The target is a lipoprotein from Leptospira.

Target sequence: MEKIYVYSSESLEEYPYSNLSSIELEVELFNRDKSEEKKKKIHQGIAFPPEGFKFECGALKELSLSEKADRGLTSVPENMKIEEETLVPKTELELLQCGFLTISAYKEKKIQKIKTKFDEAMDQILSKYPKTEPLSWPILAPQAKRWIYASAEEKESLKSEFISLISESKSQNDEDITELASSILIKSNAYESFSGVCKKLKREMILQIENNTKTNVNVLYNELEAIVIDFPSFEGDNNG

Starting nanobody binder, numbered sequentially along its chain: EVQLVESGGGLVQAGGSLRLSCVASGITLENRLMAWYRQPPGNERDWVATIYRETFLAADSVKGRFTVSRDNAKNTLYLQMNSLEPEDTATYYCWDFARDIWGQGTLVTVSS

Folding the sequences together gives this model.
Amino acid sequence: MEKIYVYSSESLEEYPYSNLSSIELEVELFNRDKSEEKKKKIHQGIAFPPEGFKFECGALKELSLSEKADRGLTSVPENMKIEEETLVPKTELELLQCGFLTISAYKEKKIQKIKTKFDEAMDQILSKYPKTEPLSWPILAPQAKRWIYASAEEKESLKSEFISLISESKSQNDEDITELASSILIKSNAYESFSGVCKKLKREMILQIENNTKTNVNVLYNELEAIVIDFPSFEGDNNG
Amino acid sequence: EVQLVESGGGLVQAGGSLRLSCVASGITLENRLMAWYRQPPGNERDWVATIYRETFLAADSVKGRFTVSRDNAKNTLYLQMNSLEPEDTATYYCWDFARDIWGQGTLVTVSS
Repeated sequence: MEKIYVYSSESLEEYPYSNLSSIELEVELFNRDKSEEKKKKIHQGIAFPPEGFKFECGALKELSLSEKADRGLTSVPENMKIEEETLVPKTELELLQCGFLTISAYKEKKIQKIKTKFDEAMDQILSKYPKTEPLSWPILAPQAKRWIYASAEEKESLKSEFISLISESKSQNDEDITELASSILIKSNAYESFSGVCKKLKREMILQIENNTKTNVNVLYNELEAIVIDFPSFEGDNNG
Repeated sequence: EVQLVESGGGLVQAGGSLRLSCVASGITLENRLMAWYRQPPGNERDWVATIYRETFLAADSVKGRFTVSRDNAKNTLYLQMNSLEPEDTATYYCWDFARDIWGQGTLVTVSS
């Protein structure tokens, strides 16, 4: 049942709702000669203090976020915590500890980060060359290898067969074609070895994650966070 | 000026061992992608091994026989060659991938 609550720094009284008009008049007359902090105030409702409020020092004050959460008046998402009266995300370790993040999901997240860093390293090595040059190596490197090992007689025949290699050369002189062929092989072998090192690093890091069977969340977290995700990178090329 | 200087080459009998060194100046080898290449007489340079930090890969022809390491305090890259074969006869070069810098090379001759 709704009631009328009359409150001030000095008093709190309740009355039946049927008394509202007389109470309003009495409060108005009482307040005419009072300072603001001594004036009586009226709250109409089923409870005092009303839900979401506390009564302190003669005033209704809204509950803090922590107080509302403690009383079940607001919900805190499982991935959040209250810190300094503000909702903030839990840390990754806290998410593991409370079970919002499973060990399996955490491992997969780490593996995806490794894969992303690997892709970035591969993009960096490709940026060392004109964008289309490495794309040509699957065709040109086999041609370059056959050219280098061919006899002078075979090289004349190969000039009509190796359209891509010959068209990339400065001229159709054997010396110019050999110079290009040598350069292609050195560059393509360097790229393949860089890629191989990066693939080996990626596999080793992923195996460390997959093979970690620790069930203690703190121990597992510390061990997996200790894995250094680091691939070769290049400074800007200053060789002109 | 950046320079790479190889040393430790020489004449060795088949089945023998040799350790090559590559000393760098003007750059710090730590955290750099470095490689060993070799050039047999009359042929092109072939890839031998690549190292990044403590991880290395070697060509199939030398896998299990050659190892790569580095000493960061001495700014030196090493190639340890074991169970040498006459086919390993070549001039050996170290190479800095990022700057495309080669050393002058050191000759290894493996006699039968």

All structures and outcomes here are computed predictions, not laboratory measurements.

## Trial 1: Y52F

The binder's Tyr52, in CDR2, rests against target Leu201, Phe231 and Pro232 and hydrogen-bonds to Asp230. Could Y52F give the binder a tighter hold on the target?

No, the predicted hold stays similar, so the starting design remains the parent, the best design so far. Phenylalanine keeps the nonpolar contacts and loses the hydrogen bond, which suggests that the hydroxyl adds little.

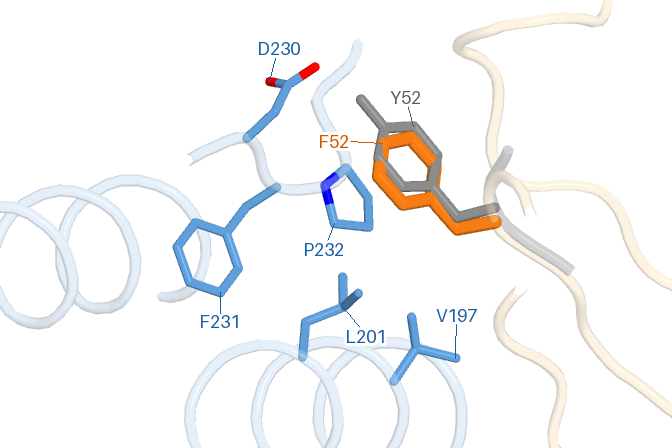
Y52F beside target Leu201, Asp230, Phe231 and Pro232, with the old side chain gray, the new one orange and target residues blue. In every panel, a dashed line is a polar contact in that particular model; the text follows the consensus of the predictions, so the two can differ.

## Trial 2: A98F

In the binder's CDR3, Ala98 touches target Phe234. Does A98F strengthen or weaken the complex?

It is predicted to strengthen it, and A98F joins the parent. The ring keeps the contact with target Phe234 and reaches Phe194, Pro232 and Ser233, while binder Tyr52 gains packing against target Asp230. The larger side chain probably buries nonpolar surface that alanine cannot reach.

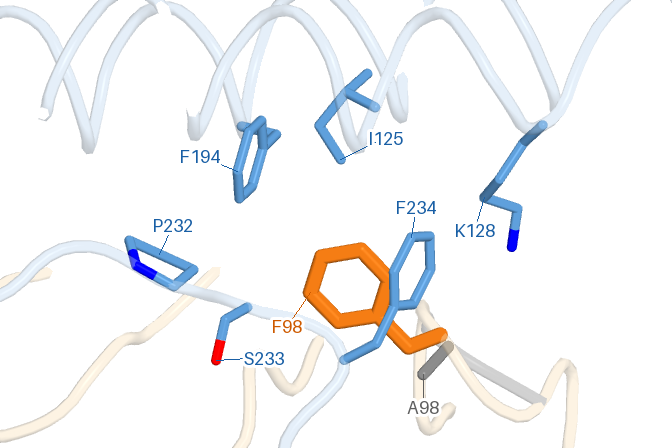
A98F with target Phe194, Pro232, Ser233 and Phe234.

## Trial 3: R53L

Arg53, in the binder's CDR2, forms a salt bridge with target Asp230. Might the R53L variant bind more poorly?

Yes, poorer binding is expected, and the parent keeps arginine. Leucine still touches target Asp230 but cannot pair with its charge, a likely cause of the loss.

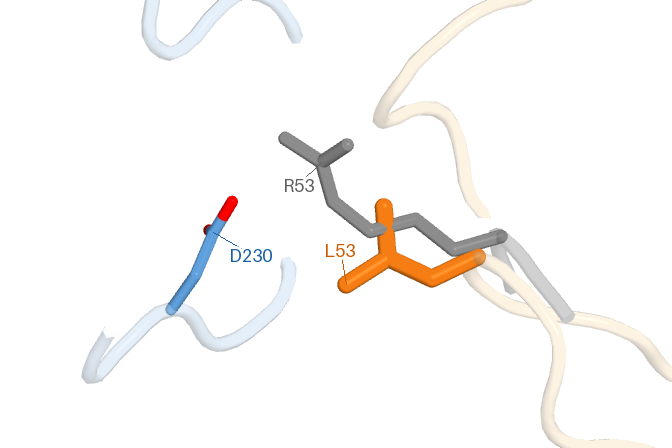
R53L beside target Asp230.

## Trial 4: T55Y

The binder's Thr55, also in CDR2, lies against target Lys200 and Leu201. How does T55Y change affinity?

It lowers the predicted affinity, so threonine stays. Tyrosine retains both neighbors and adds packing and a hydrogen bond with target Glu204, while binder Tyr52 trades its packing against target Asp230 for Val197. These contacts do not clearly explain the decline.

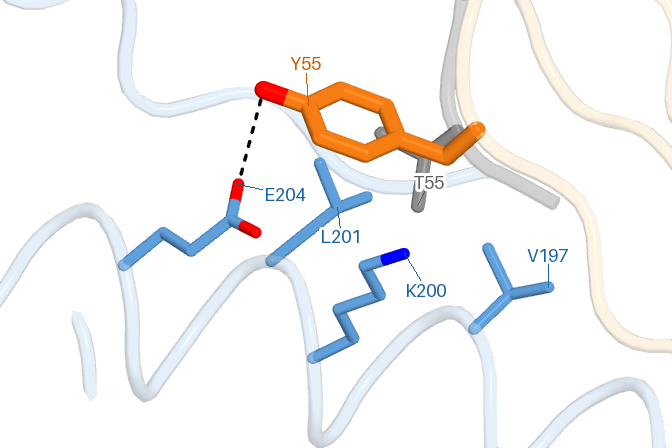
T55Y with target Val197, Lys200, Leu201 and Glu204.

## Trial 5: Y52E

The parent's Tyr52 contacts target Leu201, Asp230, Phe231 and Pro232, with hydrogen bonds to Asp230 and the Phe231 backbone. Is it true that Y52E would leave binding unaffected?

No, predicted binding drops sharply, and the parent is unchanged. The variant cannot be placed reliably on the target, so its contacts are unknown. A negative charge is plausibly costly among nonpolar groups and near target Asp230.

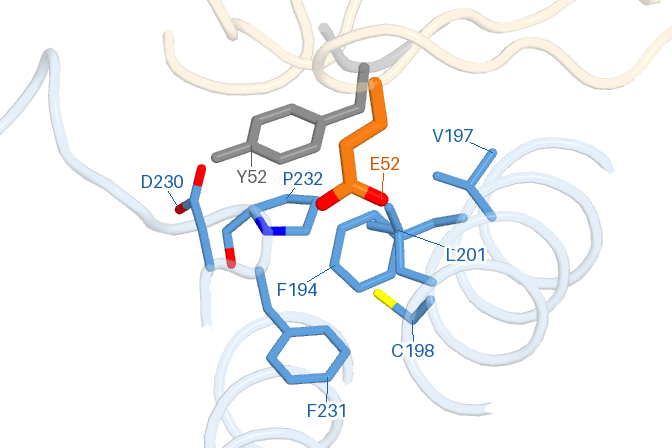
Y52E laid onto the parent's pose, near target Leu201, Asp230, Phe231 and Pro232.

## Trial 6: Y52D

Y52D puts a shorter acid where the binder's tyrosine meets target Leu201 and the loop from Asp230 to Pro232. Could it tighten the hold?

No, the computed hold is far looser, and the substitution is dropped. Again no dependable binding arrangement emerges. Since both acids fare badly, charge seems a likelier problem than length.

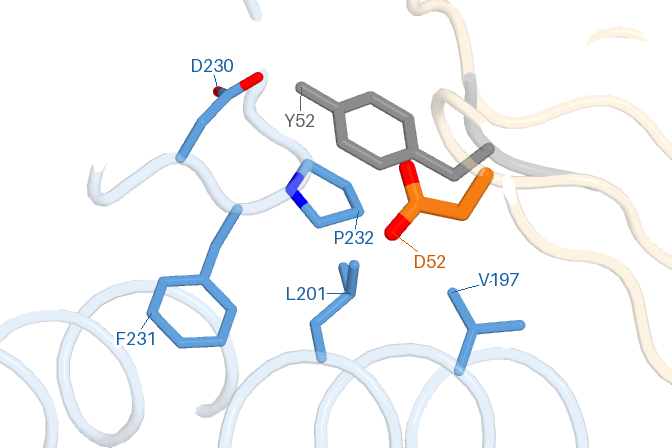
Y52D overlaid on the parent's pose, with target Val197, Leu201, Asp230 and Pro232.

## Trial 7: Y52R

Y52R brings a positive charge to the same binder position, where tyrosine touches target Asp230 as well as Leu201, Phe231 and Pro232. Does it strengthen or weaken the complex?

It greatly weakens the modelled complex, so the parent stands. With no trustworthy structure to inspect, the reason is an inference: this largely nonpolar patch appears to disfavor either charge, despite the nearby acid.

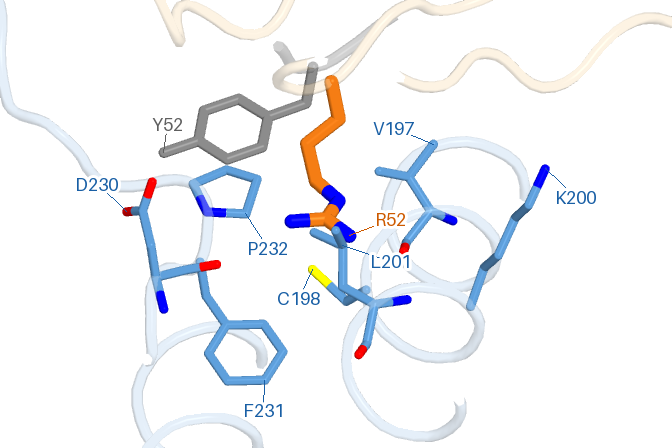
Y52R placed on the parent's pose, among target Val197, Lys200, Leu201 and Asp230.

## Trial 8: Y52V

Y52V replaces the binder's ring with a small, branched side chain, removing the hydroxyl that bonds to target Asp230 and the Phe231 backbone. Might this variant bind more poorly?

No, it is predicted to bind better, and Y52V joins A98F in the parent. The binder shifts, setting valine against target Ser193, Phe194, Val197 and Pro232. Binder Arg53 gains a hydrogen bond to the target's Phe231 backbone, and binder Leu33 moves from target Pro232 to Phe234.

In the binder's framework, Glu44 swaps a hydrogen bond to target Ser182 for contact with Thr178, and binder Trp47 leaves target Ser193. A compact nonpolar residue may let the whole interface settle more favorably.

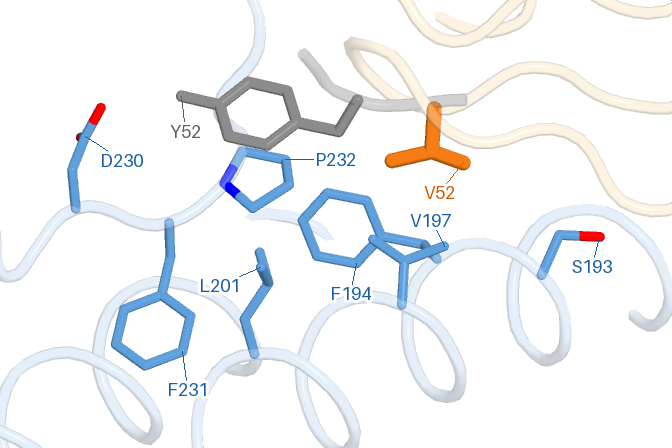
Y52V with target Ser193, Phe194, Val197, Asp230 and Pro232.

## Trial 9: V52L

The binder's Val52 now sits between the target's helical Ser193, Phe194 and Val197 and its loop residue Pro232. How does V52L change affinity?

Predicted affinity falls steeply, and valine is retained. The binder shifts again, and leucine touches only target Val197 and Pro232. Binder Arg53 loses its salt bridge and its bond to the target backbone, and binder Leu33 parts from target Phe234. Contacts return between binder Glu44 and target Ser182, and from binder Trp47 and Thr50 to target Ser193, but evidently do not compensate. Shape seems to matter here as well as nonpolar character.

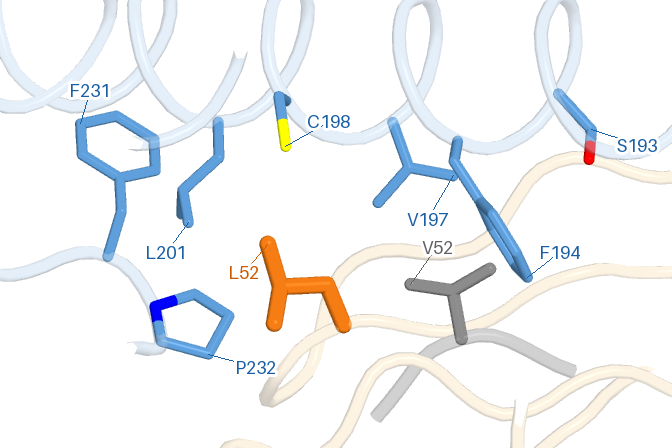
V52L with target Ser193, Phe194, Val197 and Pro232.

## Trial 10: T50R

Thr50, in the binder's CDR2, rests against Ser193 on a target helix. Is it true that T50R would leave binding unaffected?

No, binding is expected to drop heavily, and the parent keeps threonine. The prediction gives no reliable placement. A long, charged side chain may simply not fit so close to the helix.

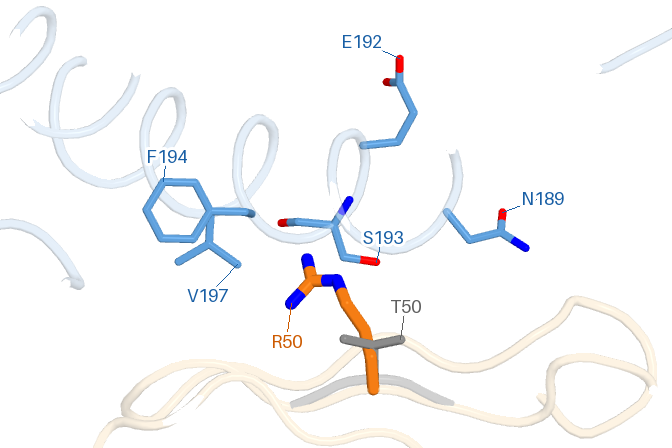
T50R laid onto the parent's pose, near target Asn189, Glu192, Ser193 and Phe194.

## Trial 11: E30R

Glu30, in the binder's CDR1, has no consistent contact with the target. Could E30R give a tighter hold?

Yes, a tighter hold is predicted, and E30R is carried forward with Y52V and A98F. Arginine lies against target Asp237 and forms a salt bridge with it. Binder Asn31 gains a hydrogen bond to the same aspartate, binder Arg32 meets target Glu235, and binder Leu57 meets target Val197. Reversing the charge probably helps CDR1 approach this acidic loop.

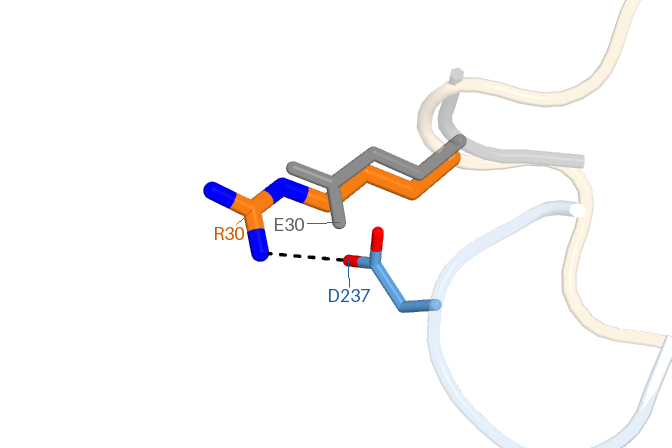
E30R beside target Asp237.

## Trial 12: L33M

Leu33, in the binder's CDR1, touches target Phe194 and Phe234 and shares a backbone-to-backbone hydrogen bond with the latter. Does L33M strengthen or weaken the complex?

It does neither in the prediction, so leucine stays. Methionine preserves those interactions and also reaches target Ala190. Either nonpolar side chain seems adequate against the aromatic rings.

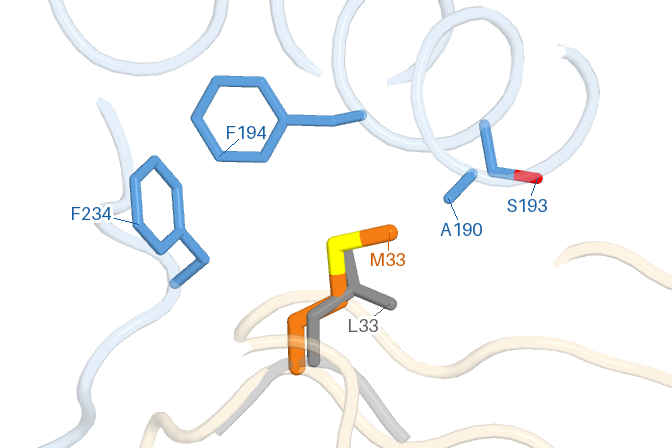
L33M with target Ala190, Ser193, Phe194 and Phe234.

## Trial 13: T50V

T50V exchanges a hydroxyl for a methyl group where the binder's Thr50 touches target Ser193. Might this variant bind more poorly?

Yes, much poorer binding is expected, and the parent is unchanged. No convincing bound structure emerges. Valine is about the size of threonine, so the hydroxyl may matter. It hydrogen-bonds to target Ser193 in the starting design, but the parent shows only packing there, so the contacts do not fully explain the loss.

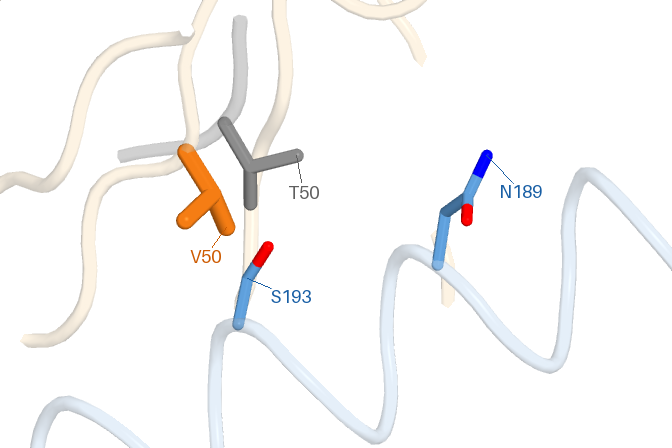
T50V overlaid on the parent's pose, beside target Asn189 and Ser193.

## Trial 14: R53K

The binder's Arg53 forms a salt bridge with target Asp230, hydrogen-bonds to the Phe231 backbone and touches Pro232. How does R53K change affinity?

It lowers the computed affinity, and arginine stays. Lysine keeps the salt bridge and lies against target Asp230 and Pro232, but lacks the backbone bond. Binder Asn31 loses its bond to target Asp237, and binder Leu33 loses both packing and bonding with target Phe234, although binder Leu33 and Val52 gain contact with target Ala190 and Ser193, respectively. Charge alone appears insufficient: arginine's broader hydrogen-bonding group may help hold the target loop in place.

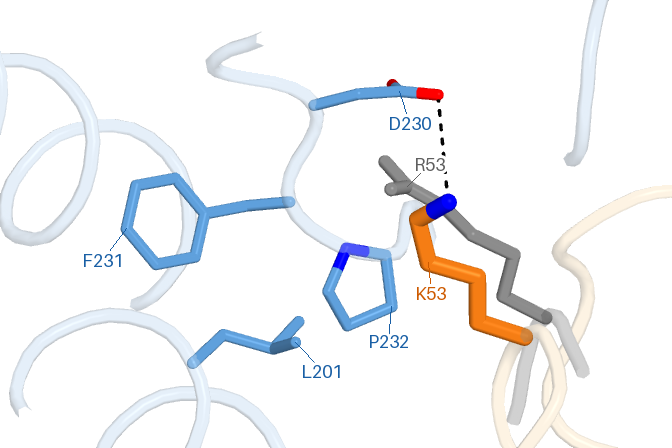
R53K with target Leu201, Asp230, Phe231 and Pro232.

## What this target wants

The best design carries E30R, Y52V and A98F and is predicted to bind far better than the starting nanobody.

Final sequence: EVQLVESGGGLVQAGGSLRLSCVASGITLRNRLMAWYRQPPGNERDWVATIVRETFLAADSVKGRFTVSRDNAKNTLYLQMNSLEPEDTATYYCWDFFRDIWGQGTLVTVSS

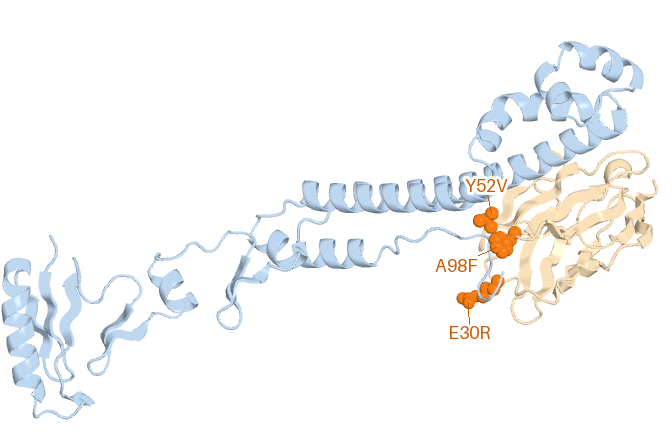
The final complex, with the target pale blue, the binder pale orange and the side chains changed by E30R, Y52V and A98F as orange spheres.

The predictions favor a binder that covers the target's nonpolar surface around Phe194, Val197, Pro232 and Phe234. On the binder, that means phenylalanine over alanine at 98, compact valine at 52, and leucine or methionine at 33. Binder Trp47, Trp95, Phe97 and Trp102 also contact the target's helices, though no trial tests them.

Along the target's acidic loop, the predictions favor arginine at binder positions 30 and 53, paired with target Asp237 and Asp230, respectively. Threonine is the preferred residue among those tried at binder positions 50 and 55. The binder substitutions to avoid, by these predictions, are charged residues or leucine at 52, arginine or valine at 50, leucine or lysine at 53, and tyrosine at 55.